Substitutions in a nanobody designed against a Skermanella DUF6916 protein

The target is a DUF6916 domain-containing protein from Skermanella, possibly a single domain of it: MTDASPDLLVTENFTPLIGQQFSIIHPEVPAEFTLRLTSTYDPSKGASHPKFRKPLTLLFRGPAEPLLLEGAYDIQTEGFGPVRLHIVPTQTPDREENGMGYHICIN

The starting nanobody, numbered sequentially along its chain, is: QVQLQESGGGLVQAGGSLRLSCAASGSNFIILEMDWDRQAPGKQRELVATISVDGYTDYADSVKGRFTISRDNAKNTVYLQMNSLKPEDTAVYYCNAVAVDYHDDISEYWGQGTQVTVSS

This is the structural model for those sequences.
Amino acid sequence: MTDASPDLLVTENFTPLIGQQFSIIHPEVPAEFTLRLTSTYDPSKGASHPKFRKPLTLLFRGPAEPLLLEGAYDIQTEGFGPVRLHIVPTQTPDREENGMGYHICIN
Amino acid sequence: QVQLQESGGGLVQAGGSLRLSCAASGSNFIILEMDWDRQAPGKQRELVATISVDGYTDYADSVKGRFTISRDNAKNTVYLQMNSLKPEDTAVYYCNAVAVDYHDDISEYWGQGTQVTVSS
């Protein structure tokens, strides 16, 4: 049983979800608007020195249009969520080709 | 492919200040993190300061209160303001970046380094 509580917001629970579409539960966001989880970056396990504790970063791609404005949203996918996370649009030079990028940082 | 160019190193008296810059260039990448590392002769490279895509910063204990990392997203450039410099800060300072490319691959990149020498 997978629980979407904030205490379970760790790399090991997100890495298996790479490739999945997350829906946004918000009255002003269309039901067909989804964000595909594309990458996770956990600096405590990467090439950086392990001495610093840095946030887990989740990277998503959504439609090239419309833009989802920065804010807190309830998001979910099969077997995960809903969970309220702060979503930030990322500067995305390839937006037209590959969709708009977003990131979520989790302490 | 991301390329990093450091600048701003030099010789300075103890108590002085320097500002290092690291400009990131390339196409179709998103910077997730930029770091400053340093390596003194005969010593291992150590992480000095970090800044994440969301603006989170942290520092090695030896530089807290004296060094400040910041960035200019429009220029894809990160800065290290180094104040109250000590001879112990003498090292080659390296810029490091972690970036994601358009294939969703995450890679680490290093600059060539810039020498900082602090004299007594």

All structures and binding effects here are model predictions, and experiments might show something different.

The first candidate combines Leu32Ala and Asp35Leu in the binder's CDR1. Leu32 rests against the target's Tyr41 and Leu59, and Asp35 forms a salt bridge with target Lys54. Together the substitutions are predicted to destabilize the complex severely, leaving no reliable binding arrangement. Losing either hydrophobic bulk or a charge pair could be responsible. The starting design remains the parent sequence, the best so far and the basis for further substitutions.

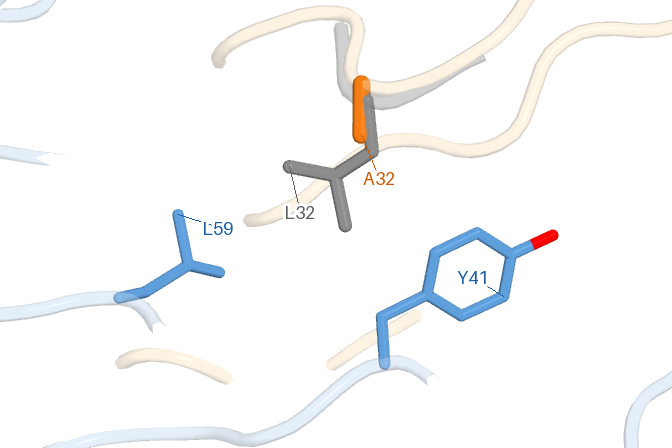
Leu32Ala is laid onto the parent's pose near target Tyr41 and Leu59, with the old side chain gray, the new one orange and target residues blue. The close-ups each come from a single predicted structure, whose polar contacts are dashed; the text goes by what most predictions agree on, which may be fewer bonds.

Next, Glu33Val in CDR1 accompanies Asp104Leu in CDR3. Glu33 lies against target Tyr41 and Lys54, hydrogen bonding to the first and pairing its charge with the second. Asp104 contacts target Thr38, and its backbone hydrogen bonds to target Ser39. This candidate scores far below the parent sequence and cannot be placed with confidence. Two acidic groups become hydrocarbons at once, so neither can be singled out.

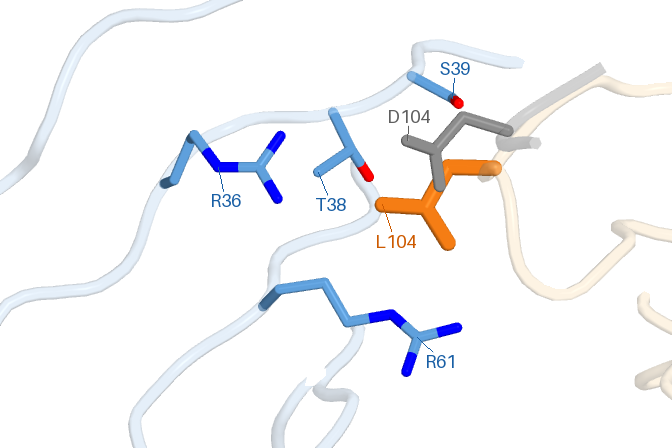
Asp104Leu is laid onto the parent's pose beside target Arg36, Thr38, Ser39 and Arg61.

Leu32Phe puts an aromatic ring in place of the leucine touching target Tyr41 and Leu59. It is expected to hurt badly, and no trustworthy pose emerges. Phenylalanine is also hydrophobic, so the likely problem is shape: a broad, rigid ring may not fit where a branched chain does.

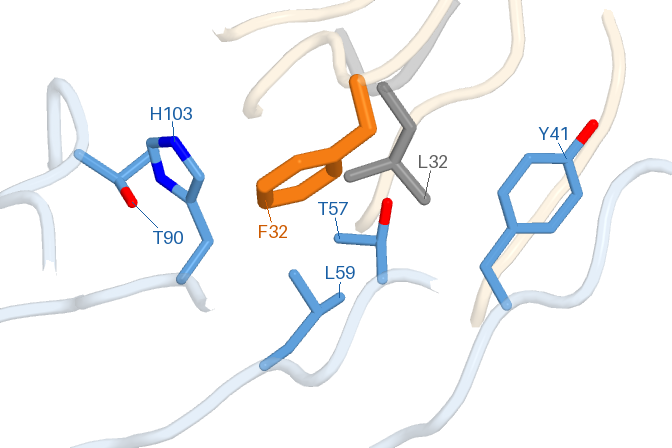
Leu32Phe is shown with target Tyr41, Thr57 and Leu59.

Leu32Gly removes that same side chain, while Tyr56Arg replaces a CDR2 ring that lies on target Lys54 and Pro55 and hydrogen bonds to the backbone of target Arg53. The pair scores far below the parent sequence, with no dependable placement. Glycine may leave a hollow, and arginine may be repelled by the basic loop, but the effects cannot be separated.

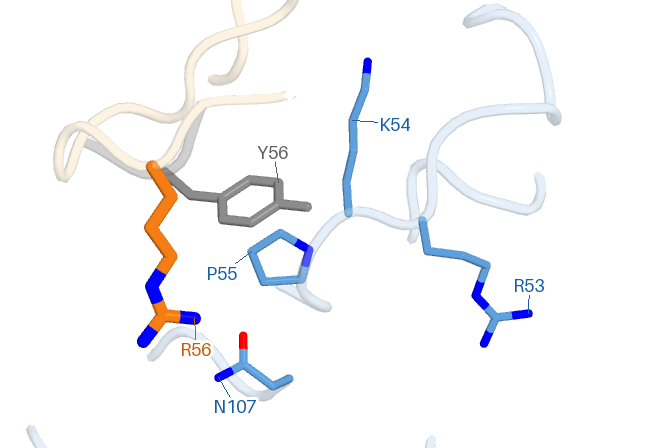
Tyr56Arg is laid onto the parent's pose near target Arg53, Lys54 and Pro55.

Asp104Leu now appears alone, at the contact with target Thr38 and Ser39. It is predicted to destabilize the complex greatly, again without a credible pose. Leucine could in principle keep a backbone hydrogen bond, so the aspartate side chain probably matters, perhaps by shaping CDR3 or complementing nearby target arginines. This substitution could explain the earlier double result, leaving the effect of Glu33Val unknown.

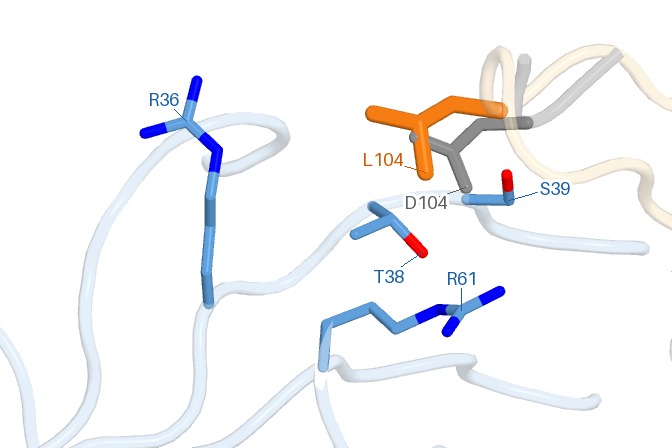
Asp104Leu is shown among target Arg36, Thr38, Ser39 and Arg61.

The following candidate joins Phe29Tyr in CDR1 with Asp54Asn in CDR2. Phe29 has no consistent target contact, while Asp54 sits against target Cys105. The combination is expected to help and becomes the parent sequence. Tyr29 only grazes target Pro93, and Asn54 stays on Cys105. Elsewhere, binder Ile30 reaches target Leu59, binder Asp58 hydrogen bonds to the target's Arg53 backbone, and binder Asp104 pairs with target Arg36. A neutral amide may suit the Cys105 surface better than a charge, though either substitution could supply the gain.

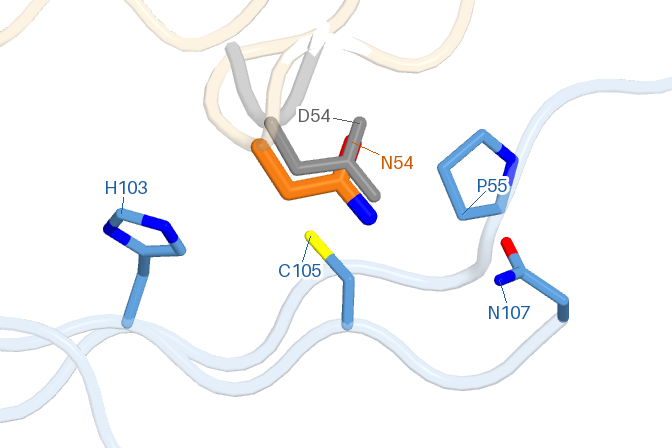
Asp54Asn is shown with target Pro55, His103, Cys105 and Asn107.

Asn54Phe enlarges the residue on target Cys105, and Ile106Leu moves the branch of a CDR3 side chain resting on target Tyr41. The result scores far below the parent sequence, and its docking is uncertain. Crowding by the ring or a poorer fit against Tyr41 are both plausible causes.

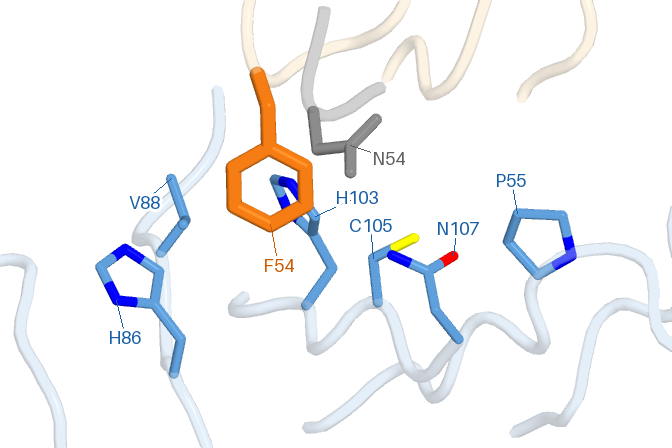
Asn54Phe is shown near target Pro55, His103, Cys105 and Asn107.

Asp58Phe replaces the CDR2 residue that touches target Phe52 and bonds to the target's Arg53 backbone. This is expected to hurt. The new ring contacts Phe52 and target Lys54, but the hydrogen bond disappears and binder Thr50 loses Phe52. The ring may simply displace useful contacts while removing a negative charge from beside a basic loop.

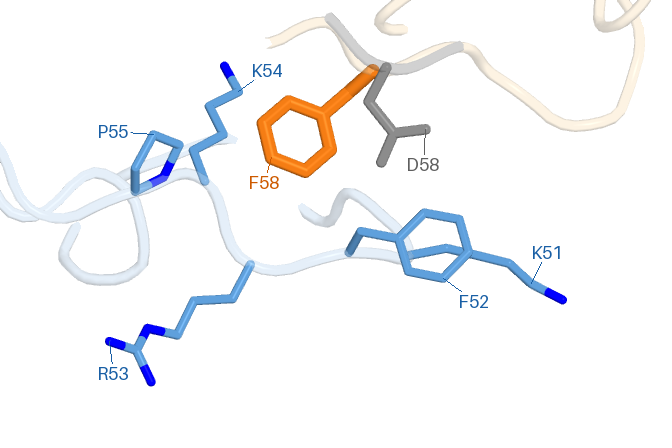
Asp58Phe is shown along target Lys51, Phe52, Arg53 and Lys54.

Ser52Asp and Val100Arg introduce charges where CDR2's Ser52 meets target Pro55 and CDR3's Val100 meets target Leu59. Strong destabilization of the complex is predicted. Asp52 only brushes Pro55 and target Cys105. Arg100 keeps Leu59 and hydrogen bonds to the target's Gln91 backbone, but approaches the positive charge of target Arg61. The binder shifts, gaining some contacts while its Leu32 leaves target Tyr41 and its Ile30 leaves Leu59 and target Thr90. Repulsion and disrupted packing probably outweigh the gains, with each substitution's share unresolved.

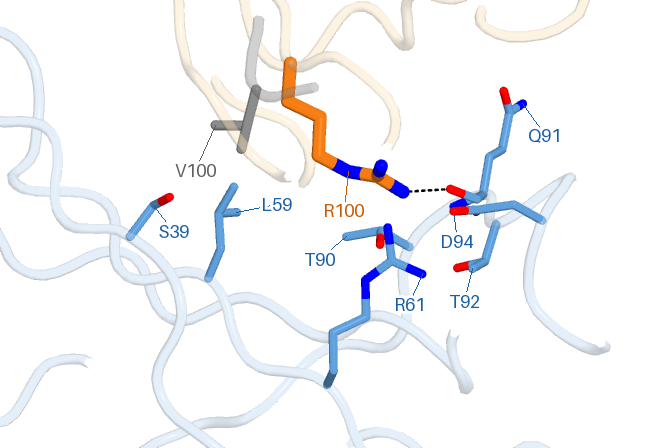
Val100Arg is shown with target Leu59, Arg61 and Gln91.

Ile106Tyr offers an aromatic partner to target Tyr41, which the isoleucine contacts. The candidate scores far below the parent sequence and finds no convincing pose. Two rings can stack only when space and orientation allow, and this spot may accommodate only a more compact side chain.

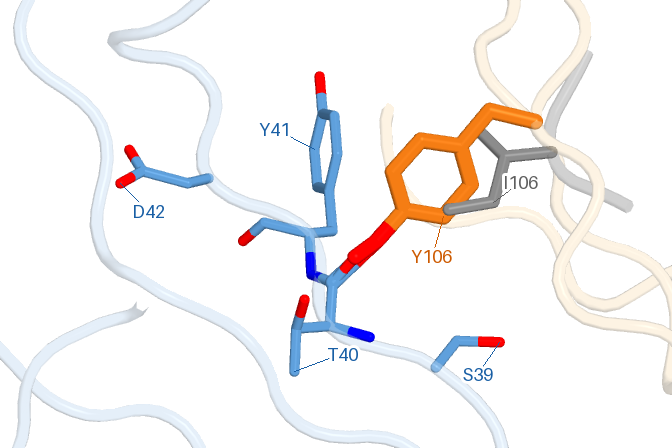
Ile106Tyr is shown beside target Ser39, Thr40, Tyr41 and Asp42.

Asn54Gln lengthens the amide on target Cys105, and Asp58Trp replaces the binder's contact with target Phe52 and the Arg53 backbone. They are expected to hurt considerably, with no reliable placement. Both add bulk, and trouble with tryptophan would fit the phenylalanine result at position 58, but glutamine may also contribute.

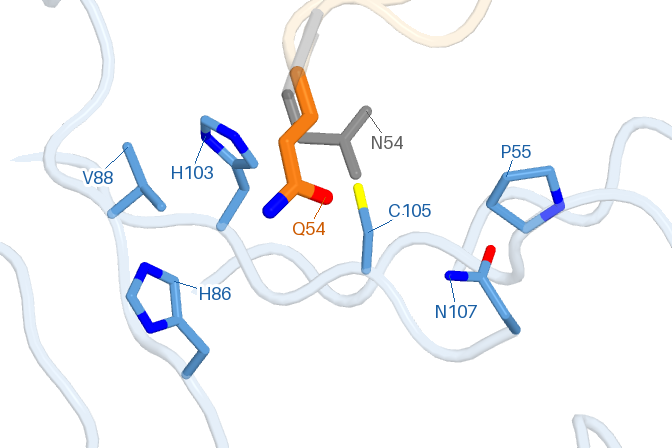
Asn54Gln is shown near target Pro55, His103, Cys105 and Asn107.

Tyr56Asp and Val98Gly shrink two side chains. Tyr56 covers target Arg53, Lys54 and Pro55 and bonds to the Arg53 backbone, while CDR3's Val98 contacts target Tyr41. This pair is predicted to destabilize the complex. Asp56 makes no lasting contact, and Gly98 forms a backbone hydrogen bond with Tyr41. As the pose shifts, binder Tyr102 gains target Pro93 and Asp94, but binder Ile30, Glu33 and Leu47 lose packing against target Leu59, Tyr41 and His49, respectively. The new contacts apparently cannot replace the lost surface.

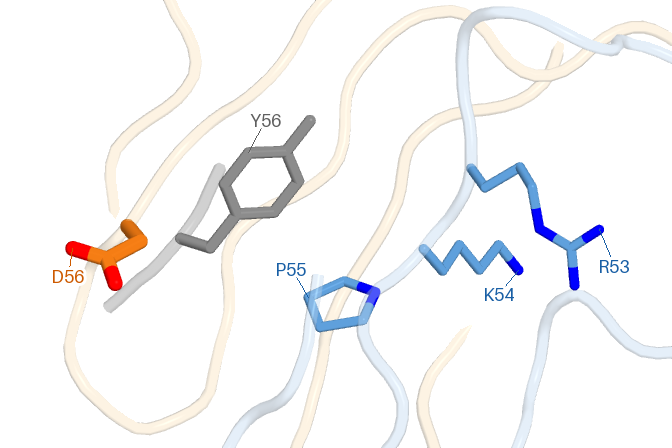
Tyr56Asp is shown with target Arg53, Lys54 and Pro55.

Val53Ile adds one carbon to the CDR2 residue against target His103. It scores above the parent sequence and takes its place. Isoleucine keeps that contact and may fill the space more completely. The three additional contacts that binder Ile30, Asp58 and Asp104 gained earlier all vanish, suggesting that they are dispensable.

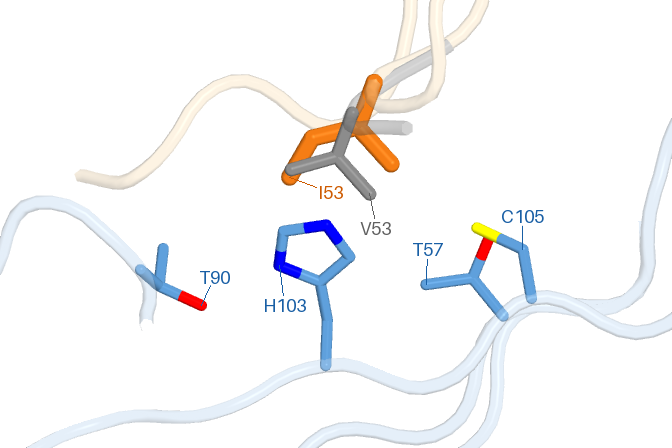
Val53Ile is shown among target Thr57, Thr90, His103 and Cys105.

Asp35Asn and Asp104Thr neutralize the binder residues facing target Lys54 and target Thr38 and Ser39, respectively. The candidate is expected to hurt. Asn35 loses the salt bridge and scarcely reaches the lysine, while Thr104 only skims its partners. Polarity alone seems insufficient at one or both positions.

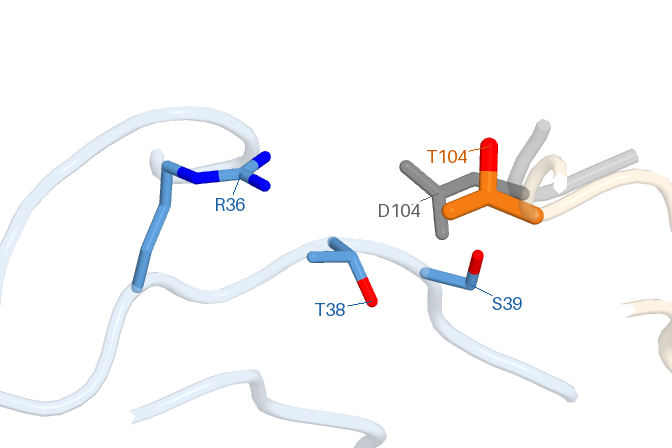
Asp104Thr is shown beside target Arg36, Thr38 and Ser39.

Asn54Trp places a large ring system where asparagine meets target Cys105. It scores far below the parent sequence. Tryptophan touches both Cys105 and target Pro55, but binder Ser52 loses Pro55 and binder Leu47 loses target His49. Bulk here probably pushes other contacts apart, consistent with the candidates carrying phenylalanine or glutamine at this position.

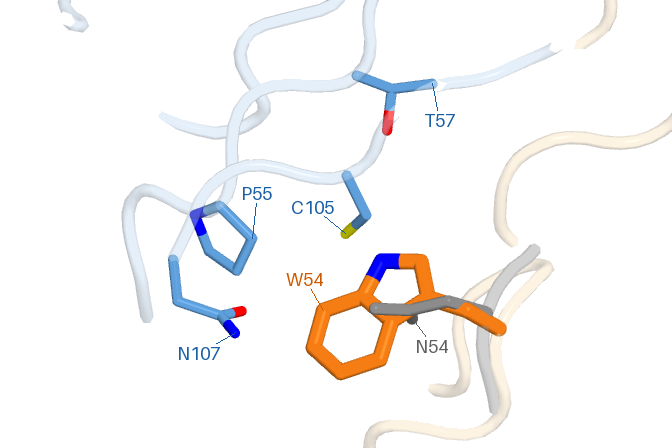
Asn54Trp is shown with target Pro55, Thr57, Cys105 and Asn107.

Tyr29Ser and Ile30Val trim CDR1, where Tyr29 now has no persistent target contact and Ile30 rests on target Thr90. Together they are predicted to stabilize the complex, and both are kept. Ser29 also makes no steady contact, and Val30 retains Thr90. Binder Asn28 now reaches target Pro93, and binder Asn54 hydrogen bonds to target Asn107. Smaller side chains may let the loop settle closer, although neither substitution is tested alone.

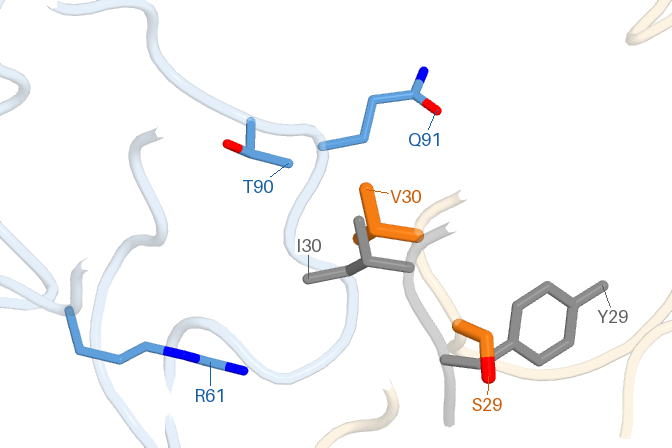
Ile30Val and Tyr29Ser are shown near target Arg61, Thr90 and Gln91.

This candidate is the best overall, scoring far above the starting design with a confidently predicted interface. It carries Phe29Ser, Ile30Val, Val53Ile and Asp54Asn: QVQLQESGGGLVQAGGSLRLSCAASGSNSVILEMDWDRQAPGKQRELVATISINGYTDYADSVKGRFTISRDNAKNTVYLQMNSLKPEDTAVYYCNAVAVDYHDDISEYWGQGTQVTVSS

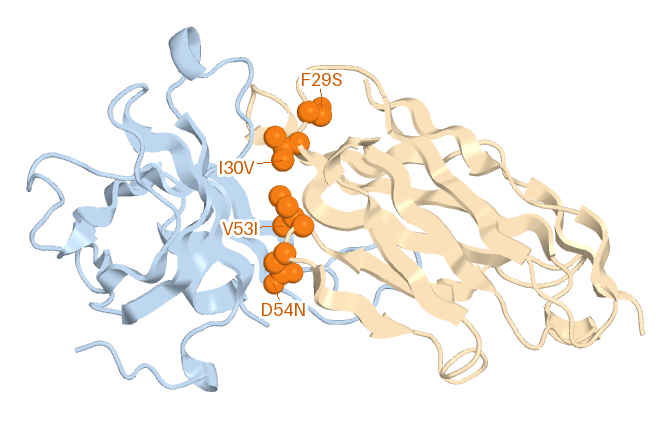
The final complex has the target pale blue, the binder pale orange, and side chains that differ from the start as orange spheres.

The predictions favor a binder that covers target Tyr41 and Leu59 with modest aliphatic side chains: Leu32, Val98, Val100 and Ile106. Aromatic replacements at binder positions 32 and 106 are strongly disfavored, and positive charge near target Arg61 looks risky. Against target His103 and Cys105, the preferred binder residues are Ile53 and a small polar Asn54, with bulk at 54 to be avoided. In CDR1, Ser29 and Val30 are favored as a pair.

Along the target's basic loop, the predictions support keeping binder Tyr56 on target Lys54 and Pro55, and binder Asp58, rather than a ring, beside target Phe52. Acidic residues at binder positions 33 and 35 also appear useful, though neither is tested alone. In the final model they join binder Glu108 in pairing with target Lys51 instead of Lys54, so the exact partner is uncertain. Binder Asp104 is best retained against target Thr38 and Ser39. Overall, the predictions favor small adjustments in fit that preserve these charges over large hydrophobic additions.